# Fitting a Small Binder to a Four-Helix Bundle

The surface to be covered runs along the helices of the target, a four-helix bundle protein from Hallella (the sequence may be one domain of it). It mixes characters. A15, V16, V19, L39 and A47 offer small or greasy patches. K12, K20, R23, K27, R32 and R40 bring positive charge, D26, D36 and E51 bring negative charge, and Y22 adds an aromatic ring.

Target: MTEYNAILEKSKRFAVRIVKLYRYLDKTKVPRALSDQILRSGTSIGANAAEAHLAPSSTDFYCKLGISLKEAKETEYWLYVLHGADFIDGRSYESINDDCVEILKILTAILKNRPNRTGKG

The binder is an 84-residue miniprotein. In the starting model, its helix 3 lies along the target's A15, V16, V19 and A47. Its helix 2 and the loop before that meet Y22, R23, D26 and R32, while F27 on helix 1 reaches L39 and R40.

Starting binder: MPKLSKEDVEKIREAMEENREEFKKIFNDKNYDKDEFLSLLRSVVSKALDERGVEYDDEFFDNQLPDEVAEVLAELIISIQMEQ

Predicted structure:
């Protein structure tokens, strides 16, 4: 299985975990803005990865995966904040964050192997 | 906590798709309202389960969605975001 096929599967499973986290957080006192942010960033990873699949060019493919990576980094940040503010416990944080970090590593590897664009936009 | 058959999950998926535009409208609203989004989710799933004769209670949505419902919802959210 290619790294791209792995990212599609992993990001979809991660989105399911994020939806479940989002529902769980509704029963906590977490600020609404925080739970909304992690829902959007956590599910956007898979949305942008799926859009890369539909990309008409290599440039668009890597652009969409770049956006997916950015969303994964944002999600990692919000997971850290949720744990640091005691909205999720350490076990839950480590489990979800490990999935997020795995996605980060795959996306980083794919983007590092991107053919060099010229030095102009 | 209801145990959902494959037919129950497909009924939920159909109901979610029938209400896709309402989910999309709420999700993409610049003043996103989590309560409105989750209320719609509860209403759509509850109606689907009622039509299937599946018993459930409010705990169905308390801490965790059943894995199958969470998967359907995640798929919907991903597809809504792909339309952006």
């Amino acid at each position: 299985m290619t790294e791209y096929n792995a990212i599609l599967e992993k990001s979809k499973r991660f989105a399911v975990r994020i939806v479940k986290l989002y529902r769980y957080l509704d029963k906590t006192k977490v600020p609404r803005a925080l739970s909304d942010q992690i829902l959007r960033s956590g599910t956007s990873i898979g949305a942008n990865a799926a859009e890369a699949h539909l990309a008409p060019s290599s440039t668009d493919f890597y652009c969409k995966l770049g956006i997916s990576l950015k969303e994964a980094k944002e999600t990692e940040y919000w997971l850290y904040v949720l744990h640091g503010a005691d909205f999720i416990d350490g076990r839950s944080y480590e489990s979800i964050n490990d999935d997020c970090v795995e996605i980060l590593k795959i996306l980083t590897a794919i983007l590092k192997n991107r053919p060099n664009r010229t030095g102009k936009g | 906590m209801p145990k959902l058959s494959k037919e129950d999950v497909e009924k939920i998926r159909e109901a979610m798709e029938e209400n896709r535009e309402e989910f999309k409208k709420i999700f993409n609203d610049k003043n996103y309202d989590k309560d409105e989004f989750l209320s719609l989710l509860r209403s759509v799933v509850s109606k689907a389960l009622d039509e299937r004769g599946v018993e459930y209670d409010d705990e169905f949505f308390d801490n965790q969605l059943p894995d199958e419902v969470a998967e359907v919802l995640a798929e919907l959210i991903i597809s809504i975001q792909m339309e952006q």

Everything here, structures and outcomes alike, is computed by a model scoring the interface; nothing has been measured. Each round makes replacements in the parent, the best-ranked design so far, and a new design becomes the parent only if it is predicted to bind better.

## F27Y and L38S

Problem: The binder's F27, on helix 1, packs against the target's L39 and R40, and its backbone hydrogen-bonds to R40. L38, on helix 2, packs on the target's Y22, R23 and D26. Quick sanity check on F27Y with L38S: gain, loss, or wash?

Solution: Loss, and a large one by prediction, so the parent stays. The model finds no placement it trusts, so there are no new contacts to read. Serine is small and polar, and probably gives up much of leucine's greasy packing, but the two replacements can't be separated.

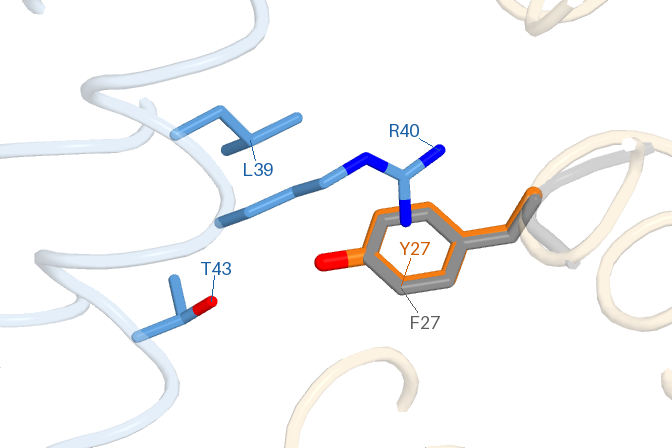
F27Y laid onto the earlier design's pose, near the target's L39, R40 and T43; the old side chain is gray, the new one orange and the target's residues blue. Each close-up shows one of several predicted models, with close polar atoms joined by dashes; some don't hold up in repeat predictions, and the text doesn't count them.

## Q81D and M82R

Problem: Near the end of helix 3, the binder's Q81 hydrogen-bonds to the target's T43 and S44 and packs on S44. Its neighbor M82 packs on A47, A50 and E51. Is it true that Q81D with M82R would leave binding to the target unaffected?

Solution: No, binding would drop, and the predicted fall is large. The parent is kept. The modelled complex is too uncertain to show what D81 or R82 touches. One plausible reason is that a charged arginine suits the small, greasy A47 and A50 poorly.

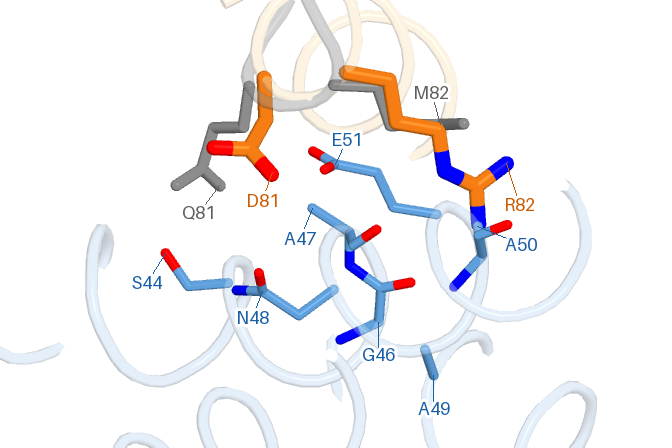
Q81D and M82R laid onto the earlier design's pose, near the target's S44, G46, A47, N48, A49, A50 and E51.

## D33A, F61Y and M82A

Problem: The binder's D33, in the loop before helix 2, forms a salt bridge with the target's R32. F61, in the loop before helix 3, hydrogen-bonds to R23 through its backbone, and M82 packs on A47, A50 and E51. What's the likely effect of D33A, F61Y and M82A together?

Solution: Likely a large loss in binding, which leaves the parent in place. Again the model commits to no reliable pose. Alanine at 33 can't pair with R32's charge, which may contribute, but three replacements at once leave the blame unassigned.

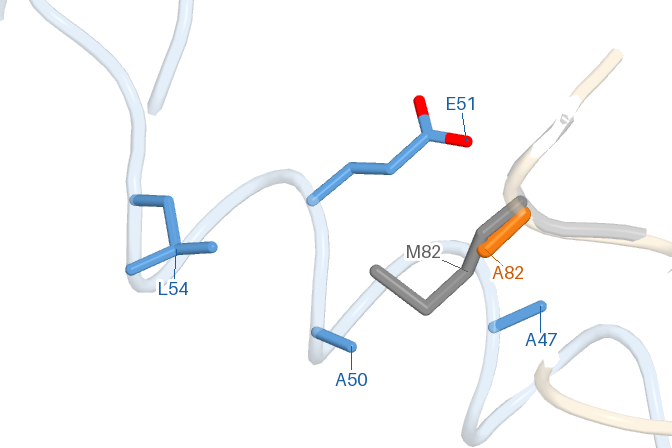
M82A beside the target's A47, A50, E51 and L54.

## Q81N

Problem: Q81 returns, this time alone. In the parent, this binder residue hydrogen-bonds to the target's T43 and S44 and packs on S44. Could Q81N weaken the interaction with the target?

Solution: Yes, it likely weakens it, and severely. The parent is unchanged. No dependable contacts can be drawn for N81. Asparagine keeps the amide group but is shorter than glutamine, so it may fall short of T43 and S44. Here the predicted loss belongs to one replacement only.

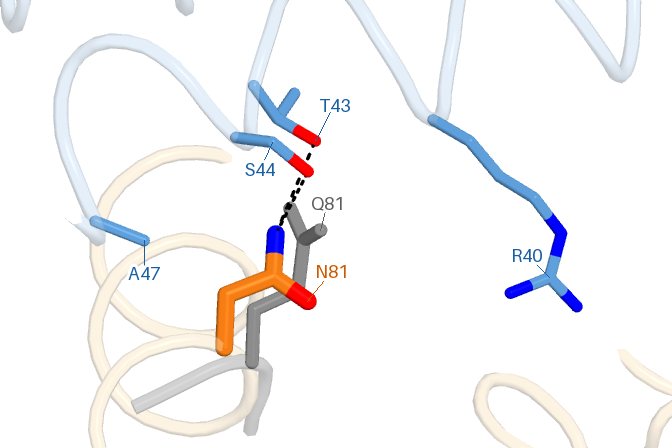
Q81N beside the target's R40, T43, S44 and A47.

## L38W and D50E

Problem: The binder's L38 packs on the target's Y22, R23 and D26 from helix 2. D50, also on helix 2, has no steady contact with the target. Quick sanity check on L38W with D50E: gain, loss, or wash?

Solution: Gain, by prediction, and W38 and E50 are both carried into the new parent. W38 packs on the same three target residues and adds a hydrogen bond to D26. Nearby, the binder's Y32 gains a backbone hydrogen bond to R32 but loses its packing on Y22, and K34 loses two contacts. A large aromatic side chain probably suits Y22 and R23. E50 still touches nothing steadily, though its share was not tested alone.

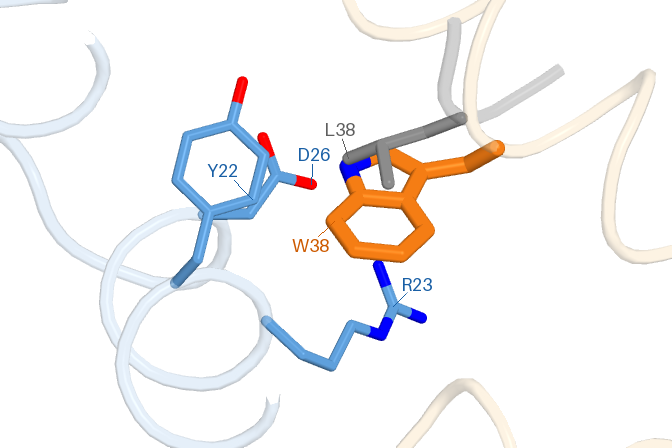
L38W beside the target's Y22, R23 and D26.

## Q64D and M82F

Problem: In the new parent, the binder's Q64 only grazes the target's R23 and K27 from the loop before helix 3. M82 packs on A47, A50 and E51. Is it true that Q64D with M82F would leave binding to the target unaffected?

Solution: No, binding would drop, by a large predicted margin, and the parent holds. D64 makes only a slight contact with K27. F82 packs on A50, E51 and L54 but no longer on A47, and the binder's W38 loses its contacts with D26. A bulky ring may crowd the small alanines, though Q64D could share the blame.

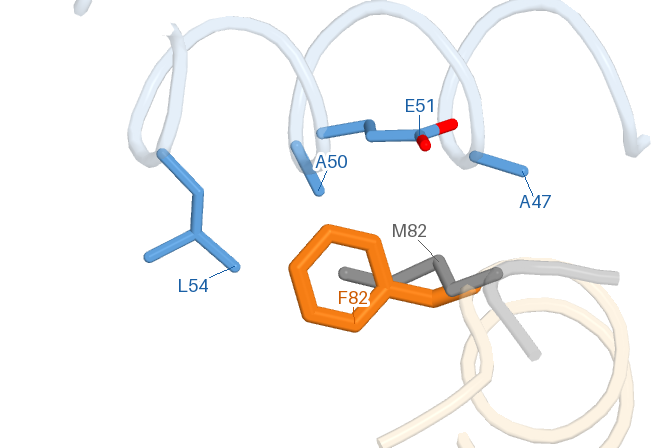
M82F beside the target's A47, A50, E51 and L54.

## L65D

Problem: The binder's L65 sits in the loop leading into helix 3 and packs on the target's R23. What's the likely effect of L65D?

Solution: Likely a loss in binding, and a big one, so L65 remains. D65 does form a salt bridge with R23, and the binder's D35 gains another with R32. Against that, hydrogen bonds from the binder's Y32, W38 and N63 disappear. The new charge pair apparently doesn't repay the loss of a greasy side chain.

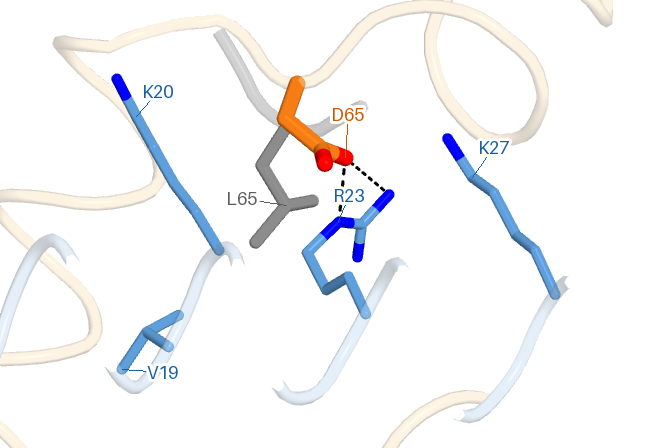
L65D beside the target's V19, K20, R23 and K27.

## L73T and E75D

Problem: On helix 3, the binder's L73 packs on the target's V19, and E75 lightly touches K12. Could L73T with E75D weaken the interaction with the target?

Solution: Yes, it likely weakens it, and the parent carries on. T73 still packs on V19, and D75 forms a salt bridge with K12. Elsewhere, W38 loses its packing on D26 and its hydrogen bond there. Threonine is smaller and more polar than leucine, so it may be a poorer partner for V19, but the pair was tested only together.

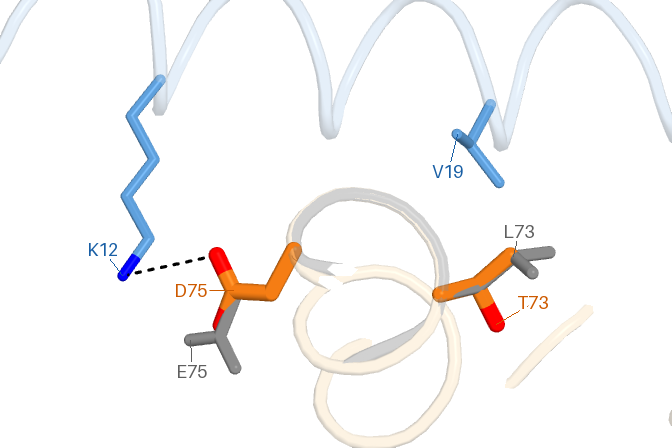
L73T and E75D beside the target's K12 and V19.

## K34A and L65M

Problem: The binder's K34, on helix 2, packs on the target's Y22, forms a salt bridge with D26 and hydrogen-bonds to S35. L65 packs on R23. Quick sanity check on K34A with L65M: gain, loss, or wash?

Solution: Loss, by prediction, and neither replacement is kept. A34 packs on R32 alone, and M65 makes only a faint contact with K20. The binder's D35 and D62 gain salt bridges with R32 and R23, yet the design still ranks lower. Alanine has no charge to answer D26, which is a likely part of the problem, with L65M possibly another.

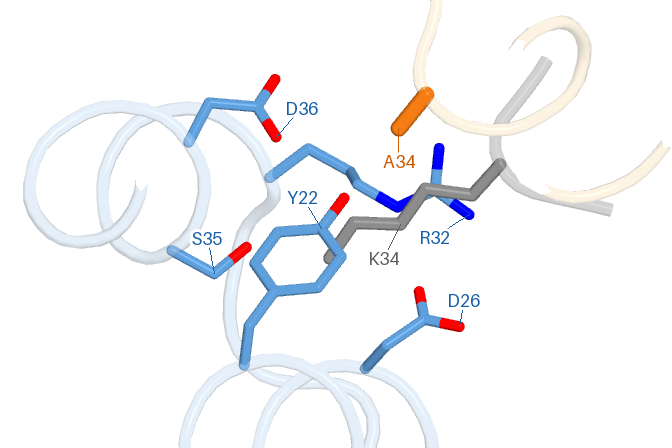
K34A beside the target's Y22, D26, R32, S35 and D36.

## M82A

Problem: M82A now comes alone, in a parent that has W38 and E50. The binder's M82 packs on the target's A47, A50 and E51. Is it true that M82A would leave binding to the target unaffected?

Solution: No, binding would rise, by prediction, and A82 joins the parent. It packs on A47 only. D35 gains a salt bridge with R32, while W38 gives up its contacts with D26 and Y32 its backbone hydrogen bond to R32. The contact list alone doesn't explain the improvement; perhaps a small side chain simply sits more easily against a small alanine.

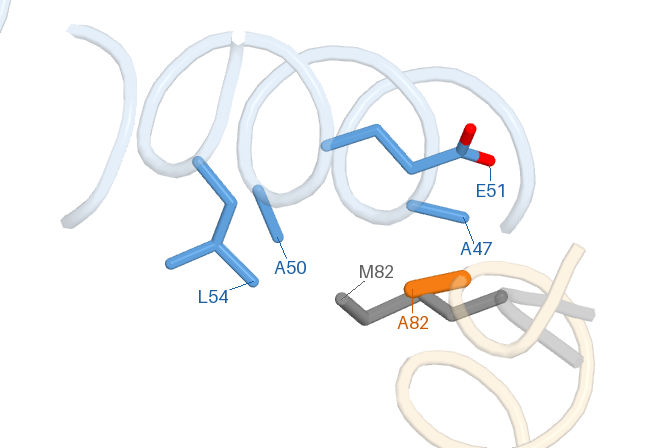
M82A beside the target's A47, A50, E51 and L54.

## K34L and I78M

Problem: In the current parent, the binder's K34 packs on the target's Y22 and R32, pairs with D26, hydrogen-bonds to S35, and lies close to R32's like charge. I78, on helix 3, packs on A15. What's the likely effect of K34L with I78M?

Solution: Likely a loss in binding, so the parent stands. L34 packs on Y22, D26 and R32, and M78 spreads over K12, A15, T43, G46 and A47. More packing doesn't rescue the design. Leucine can't form the salt bridge with D26, which may matter more, though I78M clouds the reading.

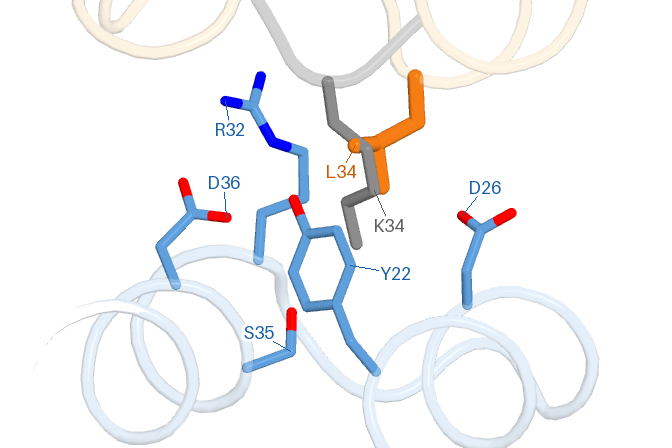
K34L beside the target's Y22, D26, R32, S35 and D36.

## F27G, Y32L and K34R

Problem: The binder's F27 now makes only light contact with the target's L39. Y32 hydrogen-bonds to Y22 and packs on D36, while K34 keeps its salt bridge with D26. Could F27G, Y32L and K34R weaken the interaction with the target?

Solution: Yes, it likely weakens it, and all three are dropped. G27 and L32 both make backbone hydrogen bonds to R32. R34 packs on Y22, D26 and R32, but the salt bridge with D26 is gone from the model. Losing two aromatic rings near L39 and Y22 may also hurt; the round can't say which change costs most.

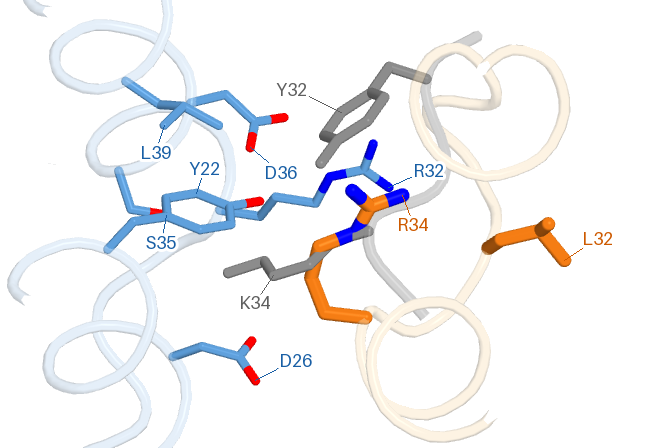
K34R and Y32L beside the target's Y22, D26, R32, S35, D36 and L39.

## F61Y, I78E and Q84Y

Problem: The binder's F61 hydrogen-bonds to the target's R23 through its backbone, I78 packs on A15, and Q84, at the chain's end, brushes E51. Quick sanity check on F61Y, I78E and Q84Y: gain, loss, or wash?

Solution: Loss, predicted to be large, with the parent untouched. The model can't place this variant convincingly. Glutamate puts a charge where isoleucine had met the greasy A15, a plausible cause, but not an isolated one.

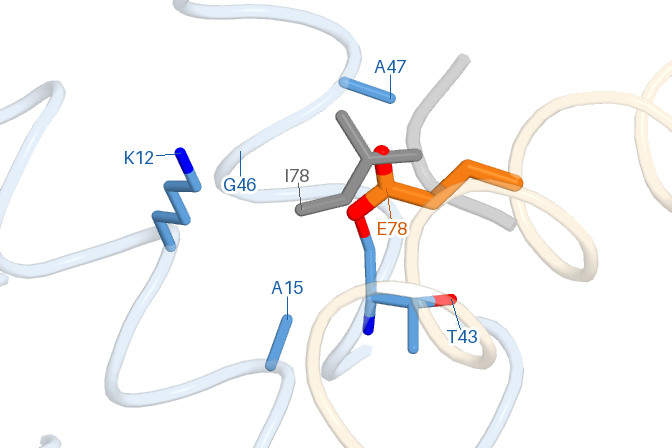
I78E beside the target's K12, A15, T43, G46 and A47.

## K34T, W38Q and A82I

Problem: The binder's K34 pairs with the target's D26, W38 packs on Y22 and R23, and A82 packs on A47. Is it true that K34T, W38Q and A82I would leave binding to the target unaffected?

Solution: No, binding would drop, and steeply by prediction. The parent survives. With no trustworthy pose, the new contacts stay unknown. The trio removes a charge that answers D26 and an aromatic ring that packs on Y22, and either could contribute.

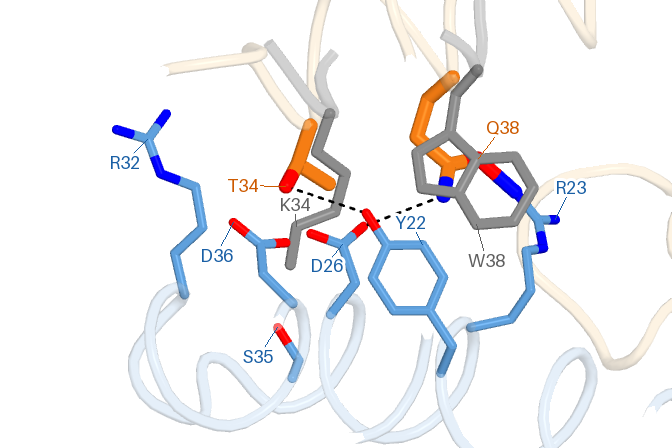
K34T and W38Q beside the target's Y22, R23, D26, R32, S35 and D36.

## N63D

Problem: The binder's N63, in the loop before helix 3, hydrogen-bonds to the target's K27 through its backbone. What's the likely effect of N63D?

Solution: Likely no real change, so the parent keeps N63. D63 loses that hydrogen bond and only skims K27. An acid near a lysine is favorable in charge, which may offset the loss.

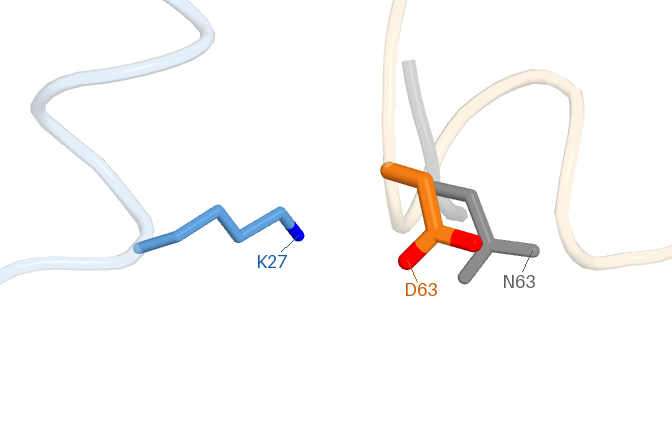
N63D beside the target's K27.

## Q64L and E75M

Problem: The binder's Q64 lightly touches the target's K27, and E75 packs on K12 and forms a salt bridge with it. Could Q64L with E75M weaken the interaction with the target?

Solution: Yes, it likely weakens it, by a wide margin, and the parent remains. L64 packs on R23, but neighboring L65 loses its own packing there. M75 still packs on K12 without the salt bridge, since methionine carries no charge. That is a likely cost, though Q64L may add to it.

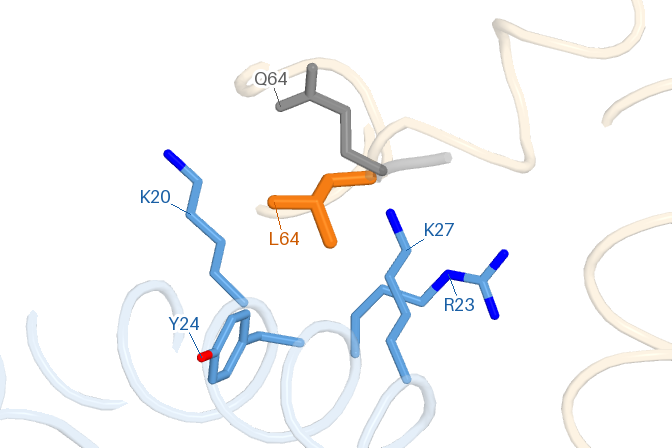
Q64L beside the target's K20, R23, Y24 and K27.

## Y32F, Y56F and N63D

Problem: The binder's Y32 hydrogen-bonds to the target's Y22 and packs on D36. Y56, in a loop, has no steady target contact, and N63 makes its backbone hydrogen bond to K27. Quick sanity check on Y32F, Y56F and N63D: gain, loss, or wash?

Solution: Gain, by prediction, and F32, F56 and D63 all enter the parent. F32 packs on Y22, D36 and L39 and makes a backbone hydrogen bond to R32. F56 still has no steady contact, and D63 barely meets K27. Phenylalanine, lacking tyrosine's hydroxyl, is greasier and may suit Y22 and L39 better. N63D alone was a wash, so the gain probably depends on the other two, but neither is isolated.

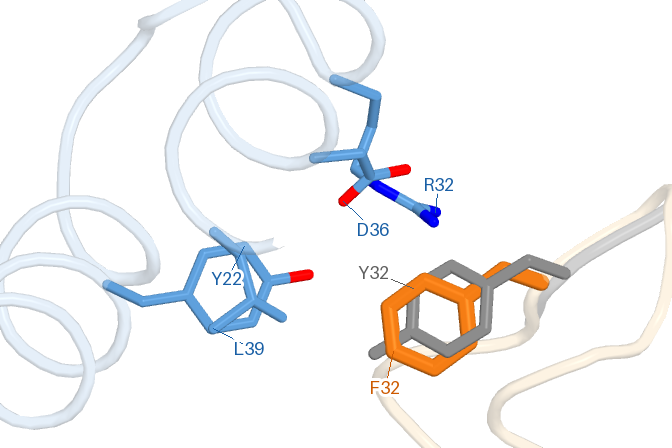
Y32F beside the target's Y22, R32, D36 and L39.

## L73Q

Problem: The binder's L73 packs on the target's V19 from helix 3. Is it true that L73Q would leave binding to the target unaffected?

Solution: No, binding would drop, and the predicted loss is large, so L73 stays. Q73 still packs on V19, and I78 even gains packing on A47, so the contacts don't explain the fall. A polar side chain against a greasy valine is a possible reason.

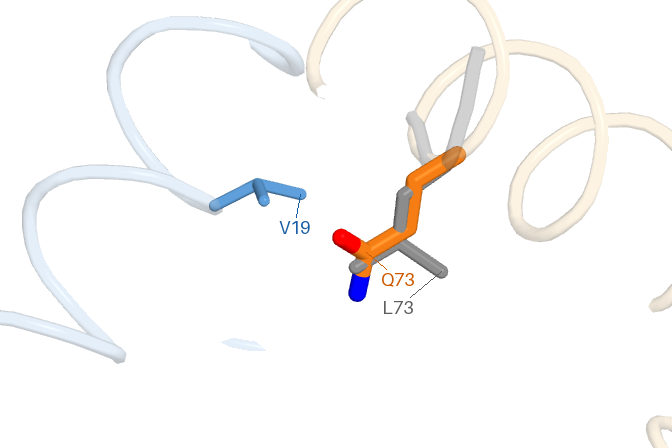
L73Q beside the target's V19.

## The best design

The best design is the parent that came from Y32F, Y56F and N63D. It also carries L38W, D50E and M82A, and it is predicted to bind far better than the starting binder.

Best binder: MPKLSKEDVEKIREAMEENREEFKKIFNDKNFDKDEFWSLLRSVVSKALEERGVEFDDEFFDDQLPDEVAEVLAELIISIQAEQ

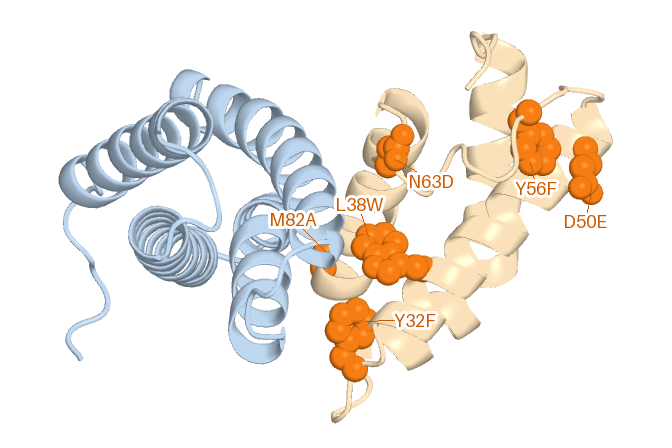
The whole final complex, with the target pale blue, the binder pale orange, and the side chains that differ from the start shown as orange spheres.

## What this target wants from a binder

The predictions favor aromatic side chains around the target's Y22: W38 packing on Y22 and R23, and F32 on Y22, D36 and L39. Polar replacements at 38 fared badly, though always in company. At 34, they favor keeping lysine, whose charge answers D26; alanine, leucine, arginine and threonine all came with losses, each alongside other changes.

Along helix 3, the clearest evidence is for L73 against V19 and Q81 against T43 and S44, since L73Q and Q81N each failed alone. At 82, a small alanine is favored beside A47, while arginine, phenylalanine and isoleucine appeared in failing combinations. I78 near A15 probably wants to stay greasy, and E75 probably wants to keep its charge for K12, but neither was tested alone.

In the loop before helix 3, L65 should stay greasy against R23: the aspartate made a salt bridge there and still lost. Position 63 is tolerant, with asparagine and aspartate predicted to be about equal.

What to avoid, then, is putting charge or polarity on the greasy contacts, or trading K34's charge for extra packing. A longer list of contacts is no guarantee either; several designs gained some and were still predicted to bind less well.